Designing a minibinder for a bacterial DUF370 domain-containing protein

Target sequence: MKGLRLLNAGFGNIIPSAEVIAIVNPDSSPIKRLIQKAKEEKDKDKGIVDFTQGRKARSVIITDYGRVYLSSLQPETIVNRVNSSKLDLSEELMEEEDKN

Starting binder: DISKKTKTDVKDKDGNVLATIITNPESPSSGYLNQIIQRVRDGEISPEEFLDFLEEFVEEKLQ

Modelled complex:
């Protein structure tokens, strides 16, 4: 393995890090436009893959191939968890319950 | 352990993180992306312009 290996995108979703070029917050206009364009893509190998489970998107994960992943984890969290991900469903469940 | 190989935050003047950049030497885009990041660090490109680049990059790949 020669760089980033795997990204934990939350809820047991794992992304091969070799494809990823950037992880950004979705709050800026360029990134919102990027997301909208990716949602319009009909090729199943490109476009939006939504890993948020209906929660607020906090990260937009951009790849070399036009696939764009959405995650409810902060970008810093995803980067800090690189290659440390066992499937950590309990943390995500706790976030859901802690919303109260 | 390569899990924390690289991390570069692009921040606005207020300290808000606009992007976190992952450098992957296996990626065809990593050298190109590093050049753009360096221009942001040098003040040639604003952090916001970097985000415009990302939008254009993705749009090109969707086509």
């Amino acid at each position: 393995m020669k760089g980033l290996r795997l990204l934990n995108a939350g809820f047991g979703n794992i992304i091969p890090s070799a494809e990823v070029i950037a992880i950004v917050n979705p709050d800026s206009s360029p990134i919102k436009r990027l997301i909208q364009k990716a949602k319009e893509e009909k090729d199943k190998d490109k476009g939006i893959v939504d890993f948020t489970q209906g929660r607020k998107a906090r990260s937009v994960i951009i790849t070399d191939y036009g696939r764009v992943y959405l995650s409810s984890l902060q970008p810093e969290t995803i980067v800090n968890r690189v290659n440390s991900s066992k499937l950590d469903l309990s943390e995500e469940l706790m976030e859901e319950e802690d919303k109260n | 352990d390569i899990s924390k190989k690289t991390k570069t935050d692009v921040k606005d003047k207020d300290g808000n993180v606009l992007a976190t950049i992952i450098t992957n030497p296996e990626s065809p885009s990593s050298g190109y992306l590093n050049q753009i990041i360096q221009r942001v660090r040098d003040g040639e490109i604003s952090p916001e312009e970097f985000l415009d680049f990302l939008e254009e990059f993705v749009e090109e790949k969707l086509q």

Every structure and binding outcome here comes from computation, not from experimental measurement.

1. Is the pair S3D and F57H a neutral change as far as binding goes? Yes, it is predicted to be neutral, and the starting design stays. Binder position 3, in a loop, makes no lasting contact as serine or aspartate. In the second helix, His57 lies against the target's Ile21 and Asp64 as Phe57 does, and its polar ring adds a hydrogen bond to the backbone of target Thr63, with no net benefit to the variant.

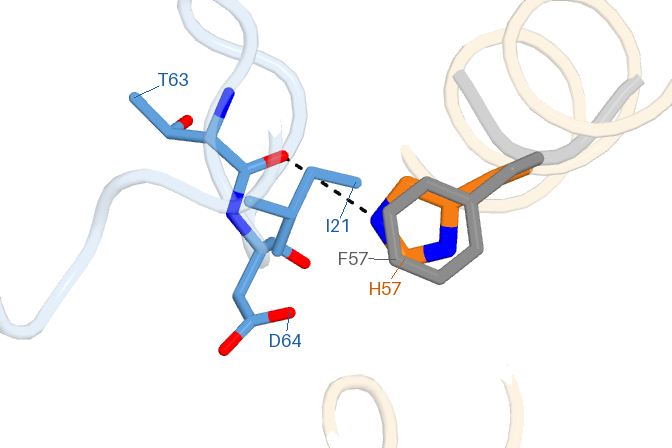
F57H beside target Ile21, Thr63 and Asp64, with the old side chain gray, the new one orange and target residues blue. These views use one predicted model apiece and draw its polar contacts as dashes; some don't hold up in repeat predictions, and the text doesn't count them.

2. Would T6L with I22V be a step backward for this binder? No, the prediction is more like standing still, and neither is kept. Position 6, on the binder's first strand, has no stable contact either way. On its second strand, Ile22 touches the target's Ile23 and Val79, while the shorter valine keeps only Val79.

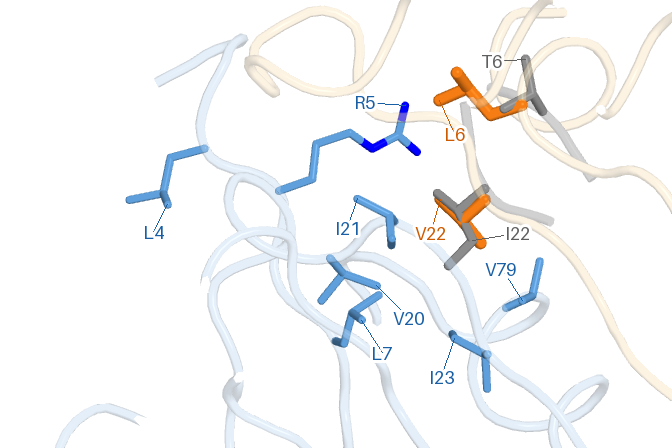
I22V and T6L, with target residues including Ile21, Ile23 and Val79.

3. Does the K5R variant bind more tightly or more loosely than the best design so far? Much more tightly, by prediction, and K5R is carried forward. Lys5, in a binder loop, has no steady partner, whereas arginine hydrogen-bonds to the backbone of target Ser17, despite lying near the like charge of the target's own Arg5. Binder Ile22 also gains a backbone hydrogen bond with target Ile21, though it loses touch with Val79. Arginine's broad, donor-rich tip may anchor the loop and help the strands pair.

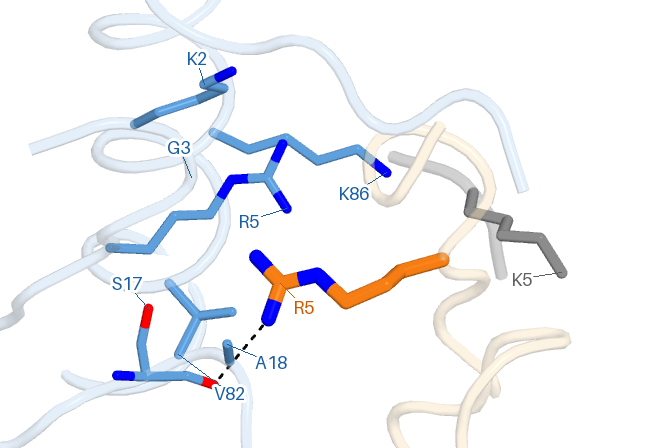
K5R, with target residues including Arg5, Ser17, Ala18 and Val82.

4. Is K7I neutral for binding? No, it is predicted to be beneficial, and it joins the best design so far. On the binder's first strand, Lys7 rests against target Val79, and isoleucine rests against Asn83 instead. The lysine's initial salt bridge to target Glu76 is already absent, so its charge may be doing little. A branched, nonpolar residue that favors strands plausibly fits better.

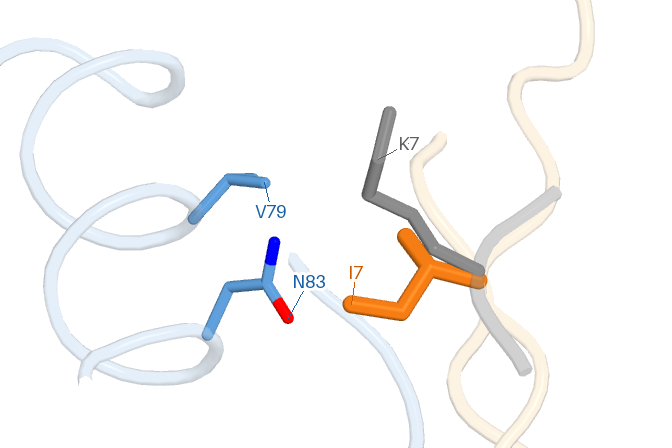
K7I near target Val79 and Asn83.

5. Would V58W set the binder back? No, predicted binding stands about still, and valine stays. In the binder's second helix, Val58 meets the target's Leu34 and Ile62. Tryptophan keeps these, reaches Lys37, Ala38, Gly66 and Val68, and hydrogen-bonds to the Gly66 backbone. However, binder Leu62 loses its hold on Lys37, Ala38 and Gly66, so the large ring seems mostly to take over a neighbor's job.

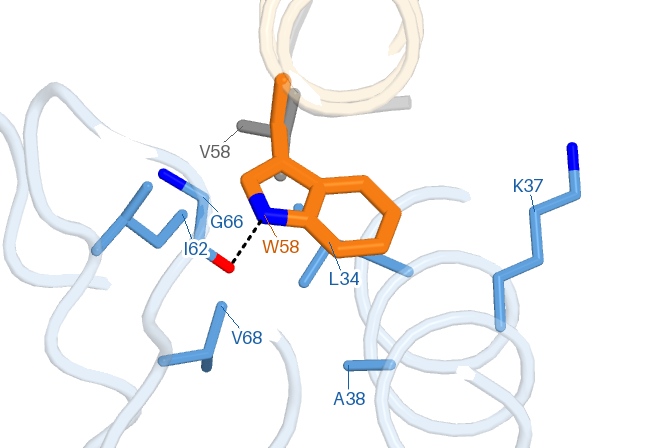
V58W among target Leu34, Lys37, Ala38, Ile62, Gly66 and Val68.

6. Do I21M and F57L together make binding tighter or looser? Neither; the variant is predicted to bind about as well and is set aside. On the binder's second strand, methionine covers target Ala22 just as isoleucine does. Binder position 57 only grazes target Ile21, whether phenylalanine or leucine. Both swaps keep nonpolar character and the same partners, which may explain the indifference.

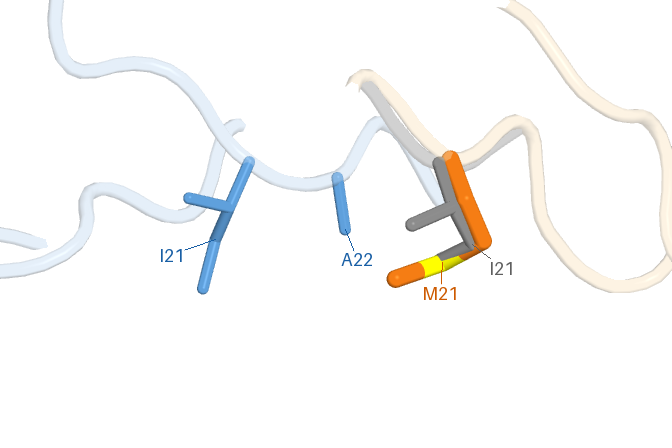
I21M beside target Ile21 and Ala22.

7. Is E59R a neutral change? Yes, in the prediction, so it is not adopted. Glu59, in the binder's second helix, lies against target Lys37 and forms a salt bridge with it. Arginine keeps the side-chain contact but puts a positive charge beside the lysine. That the reversal is tolerated suggests the bridge contributes little, as is common for charge pairs open to water.

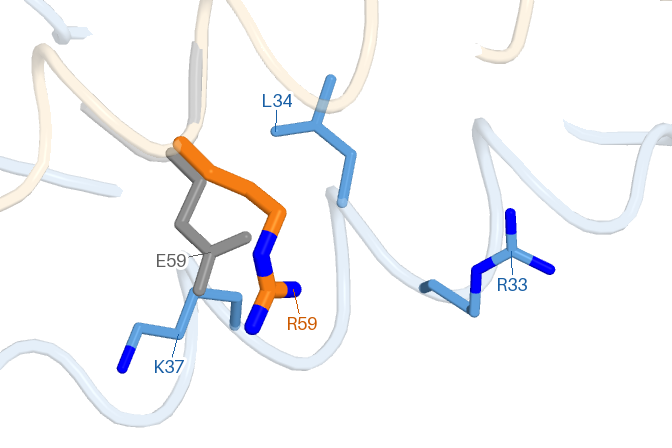
E59R near target Arg33, Leu34 and Lys37.

8. Would S27N with L54W be a step backward? Yes, predicted binding worsens greatly, and both are dropped. Ser27, in a binder loop, hydrogen-bonds to target Asp64; asparagine keeps that bond and adds others to the backbone of Ala18 and Glu19. In the second helix, Leu54 touches target Ala22, while tryptophan also reaches Ile31, Leu34 and Ile62. Yet the binder shifts, and its Thr20 pairs with target Asn25 instead of Ile23. The added bulk may force the strands out of register, though this variant cannot separate the two substitutions.

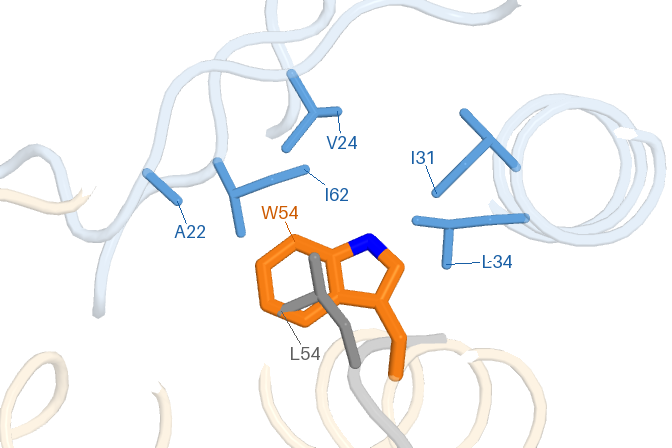
L54W among target Ala22, Val24, Ile31, Leu34 and Ile62.

9. Does D52E tighten or loosen binding? Neither, according to the prediction, and aspartate remains. Asp52, in the binder's second helix, forms a salt bridge with target Arg33. The longer glutamate keeps the charge but settles against target Pro30 without that bridge, hinting that the ion pair is dispensable.

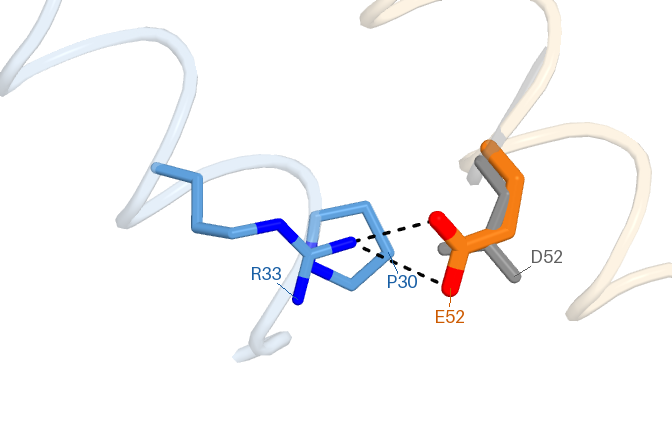
D52E near target Pro30 and Arg33.

10. Is the combination of S29H and L54F neutral? No, it is predicted to be highly detrimental and is discarded. In the binder's first helix, His29 preserves the serine's hydrogen bond to target Asp64 and adds contact with Ile21. Phe54 spreads beyond target Ala22 to Val24, Ile31, Leu34 and Ile62. Again the binder moves, its Thr20 trading target Ile23 for Asn25 and its Ile7 leaving Asn83. An aromatic ring at 54 is the shared suspect, although histidine may contribute.

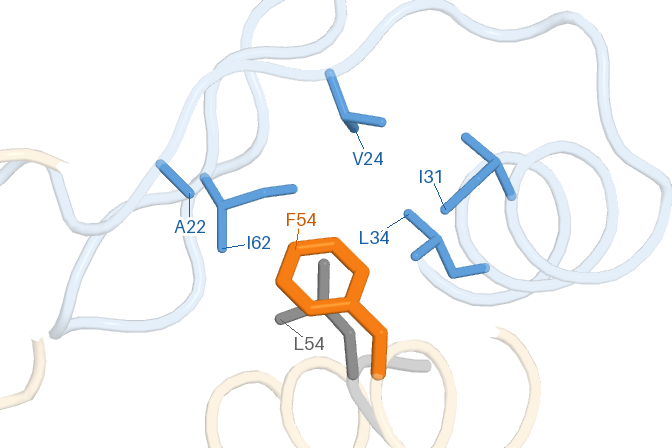
L54F among target Ala22, Val24, Ile31, Leu34 and Ile62.

11. Would E55Q cost the binder ground? No, it is expected to stay about level, and glutamate is retained. Glu55, in the binder's second helix, lies across the target's Pro30, Arg33 and Leu34 and forms salt bridges with Arg33 and Lys37. Glutamine has nearly the same shape without the charge, covering the same patch and hydrogen-bonding to Arg33. Fit appears to matter more here than charge.

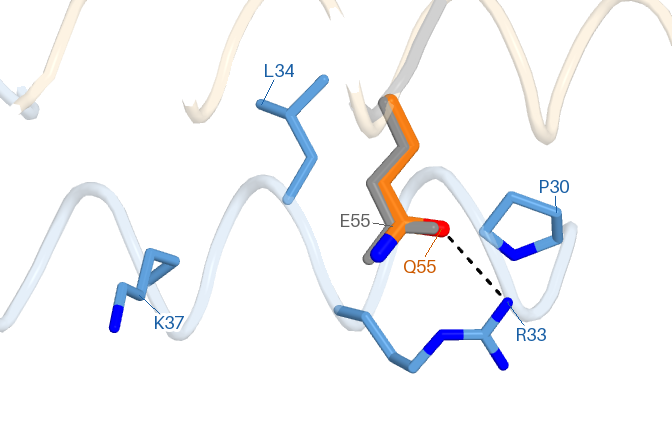
E55Q beside target Pro30, Arg33, Leu34 and Lys37.

12. Does the D52L variant hold the target more tightly or more loosely? Neither; its predicted binding is about the same, so it is not kept. Leucine gives up the aspartate's salt bridge to target Arg33 and leans on Pro30, while binder Glu59 loses its bridge to target Lys37. Even without an acid at 52, the interface seems to manage.

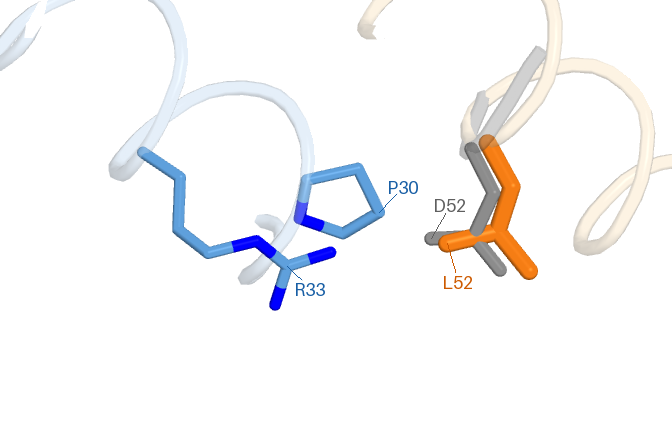
D52L near target Pro30 and Arg33.

13. Are D1S and L62M together a neutral change? No, they are predicted to be beneficial, and both enter the best design so far. The binder's first residue has no lasting target contact in either form. Near the end of the second helix, Leu62 touches target Lys37, Ala38 and Gly66; methionine keeps the latter two and trades Lys37 for Leu34. Its flexible, unbranched chain may fit this nonpolar patch better, but the gain belongs to the pair, since neither is tried alone.

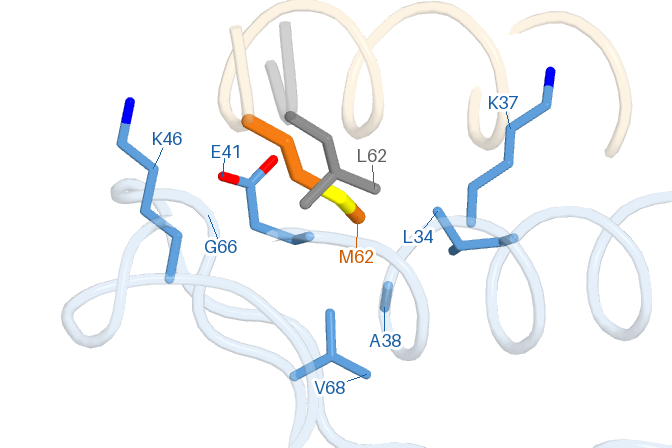
L62M, with target residues including Leu34, Lys37, Ala38 and Gly66.

14. Would D52E be a step backward now that Ser1 and Met62 are in place? No, the model has it standing still, and Asp52 stays. This time the binder's glutamate both keeps the salt bridge to target Arg33 and touches Pro30. With the bridge or without it, the outcome is alike, which suggests that this position has little leverage.

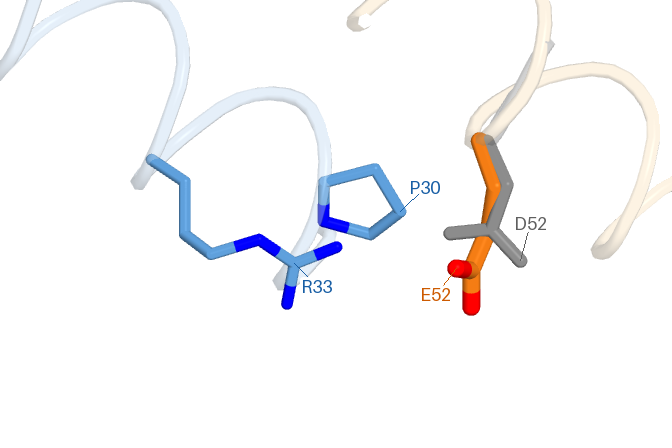
D52E beside target Pro30 and Arg33.

15. Does S46T make for tighter or looser binding? Neither is predicted, and serine remains. This binder loop position has no steady contact with the target before or after, so threonine's extra methyl group presumably has nothing to act on.

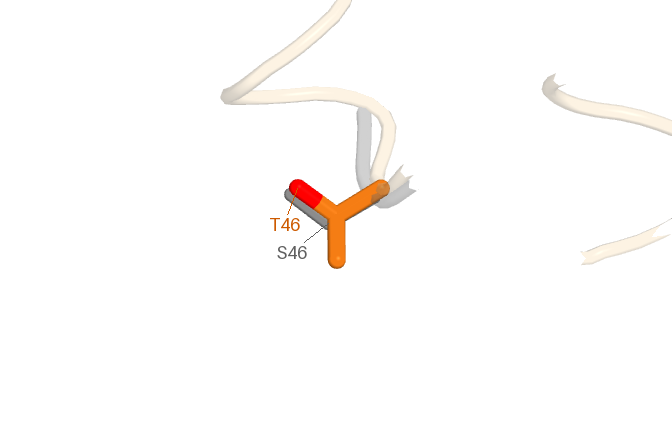
S46T, with no target residue close enough to be drawn.

16. Is S27H with I37V neutral for binding? No, the pair is predicted to be detrimental and is left behind. Histidine at binder position 27 loses the serine's hydrogen bond to target Asp64 and finds no replacement, and binder Lys61 loses its bond to the Asp64 backbone. Position 37, in the binder's first helix, stays clear of the target as either residue. Weaker anchoring at Asp64 is a plausible cause, though the smaller valine could affect the binder's own fold.

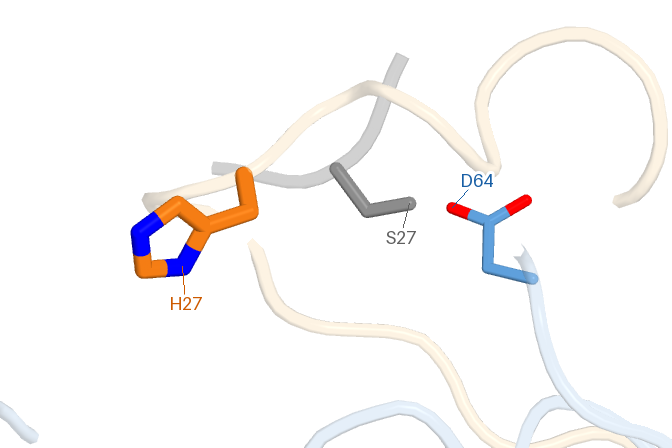
S27H near target Asp64.

17. Would L54W on its own be a step backward? Yes, predicted binding worsens sharply, and leucine stays. Where binder Leu54 sits against target Ala22, tryptophan leaves the model unable to place the binder reliably, so there are no new contacts to trust. This substitution is sufficient for a large loss, supporting the inference that an aromatic ring is too bulky here.

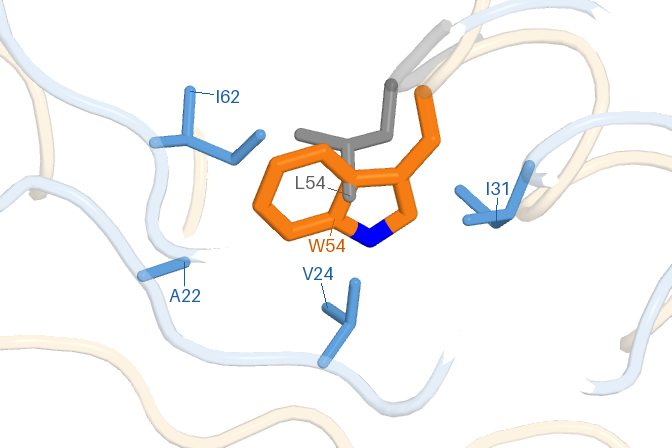
L54W, with target Ala22, Val24, Ile31 and Ile62.

18. Does the K4E variant bind more tightly or more loosely than the best design so far? Neither; it is expected to bind about as well and is not adopted. Binder position 4, in a loop, has no stable partner with either charge. Nearby, binder Ile2 comes to touch target Arg5, with no evident benefit.

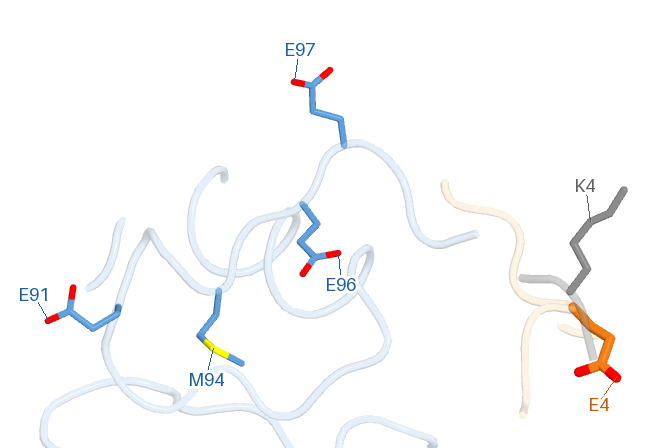
K4E, with target Glu91, Met94, Glu96 and Glu97.

The best design overall carries D1S, K5R, K7I and L62M. It is predicted to bind far better than the start, and its interface is modelled with confidence.

Final binder: SISKRTITDVKDKDGNVLATIITNPESPSSGYLNQIIQRVRDGEISPEEFLDFLEEFVEEKMQ

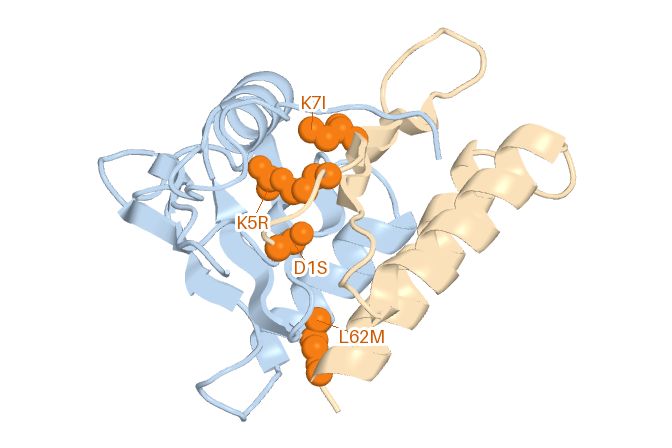
The final complex, with the target pale blue, the binder pale orange and side chains that differ from the start as orange spheres.

The predictions favor a binder whose Thr20 and Ile22 pair, backbone to backbone, with the target's Ile23 and Ile21. Alongside that strand, they favor arginine at binder position 5, which reaches the target backbone (at Val82 in the final model), and a branched nonpolar residue at 7, against target Asn83.

In the binder's second helix, they favor nonpolar side chains of moderate size: Leu54 on target Ala22, Val58 on Leu34 and Ile62, and Met62 on Leu34, Ala38 and Gly66, though methionine's benefit is seen only together with D1S. Small hydrogen-bond donors at binder positions 27 and 29 suit target Asp64, which binder Lys61 also engages. The acids at 52, 55 and 59 face the target's Arg33 and Lys37, but each can be replaced with little predicted effect.

The main thing to avoid is an aromatic ring at binder position 54, and enlarging Ser27 or Ser29 is unpromising, although those changes appear only in pairs. Extra contacts alone are a poor guide: in these models, bulk earns nothing when it displaces a neighbor, and it accompanies large losses when the strand pairing shifts.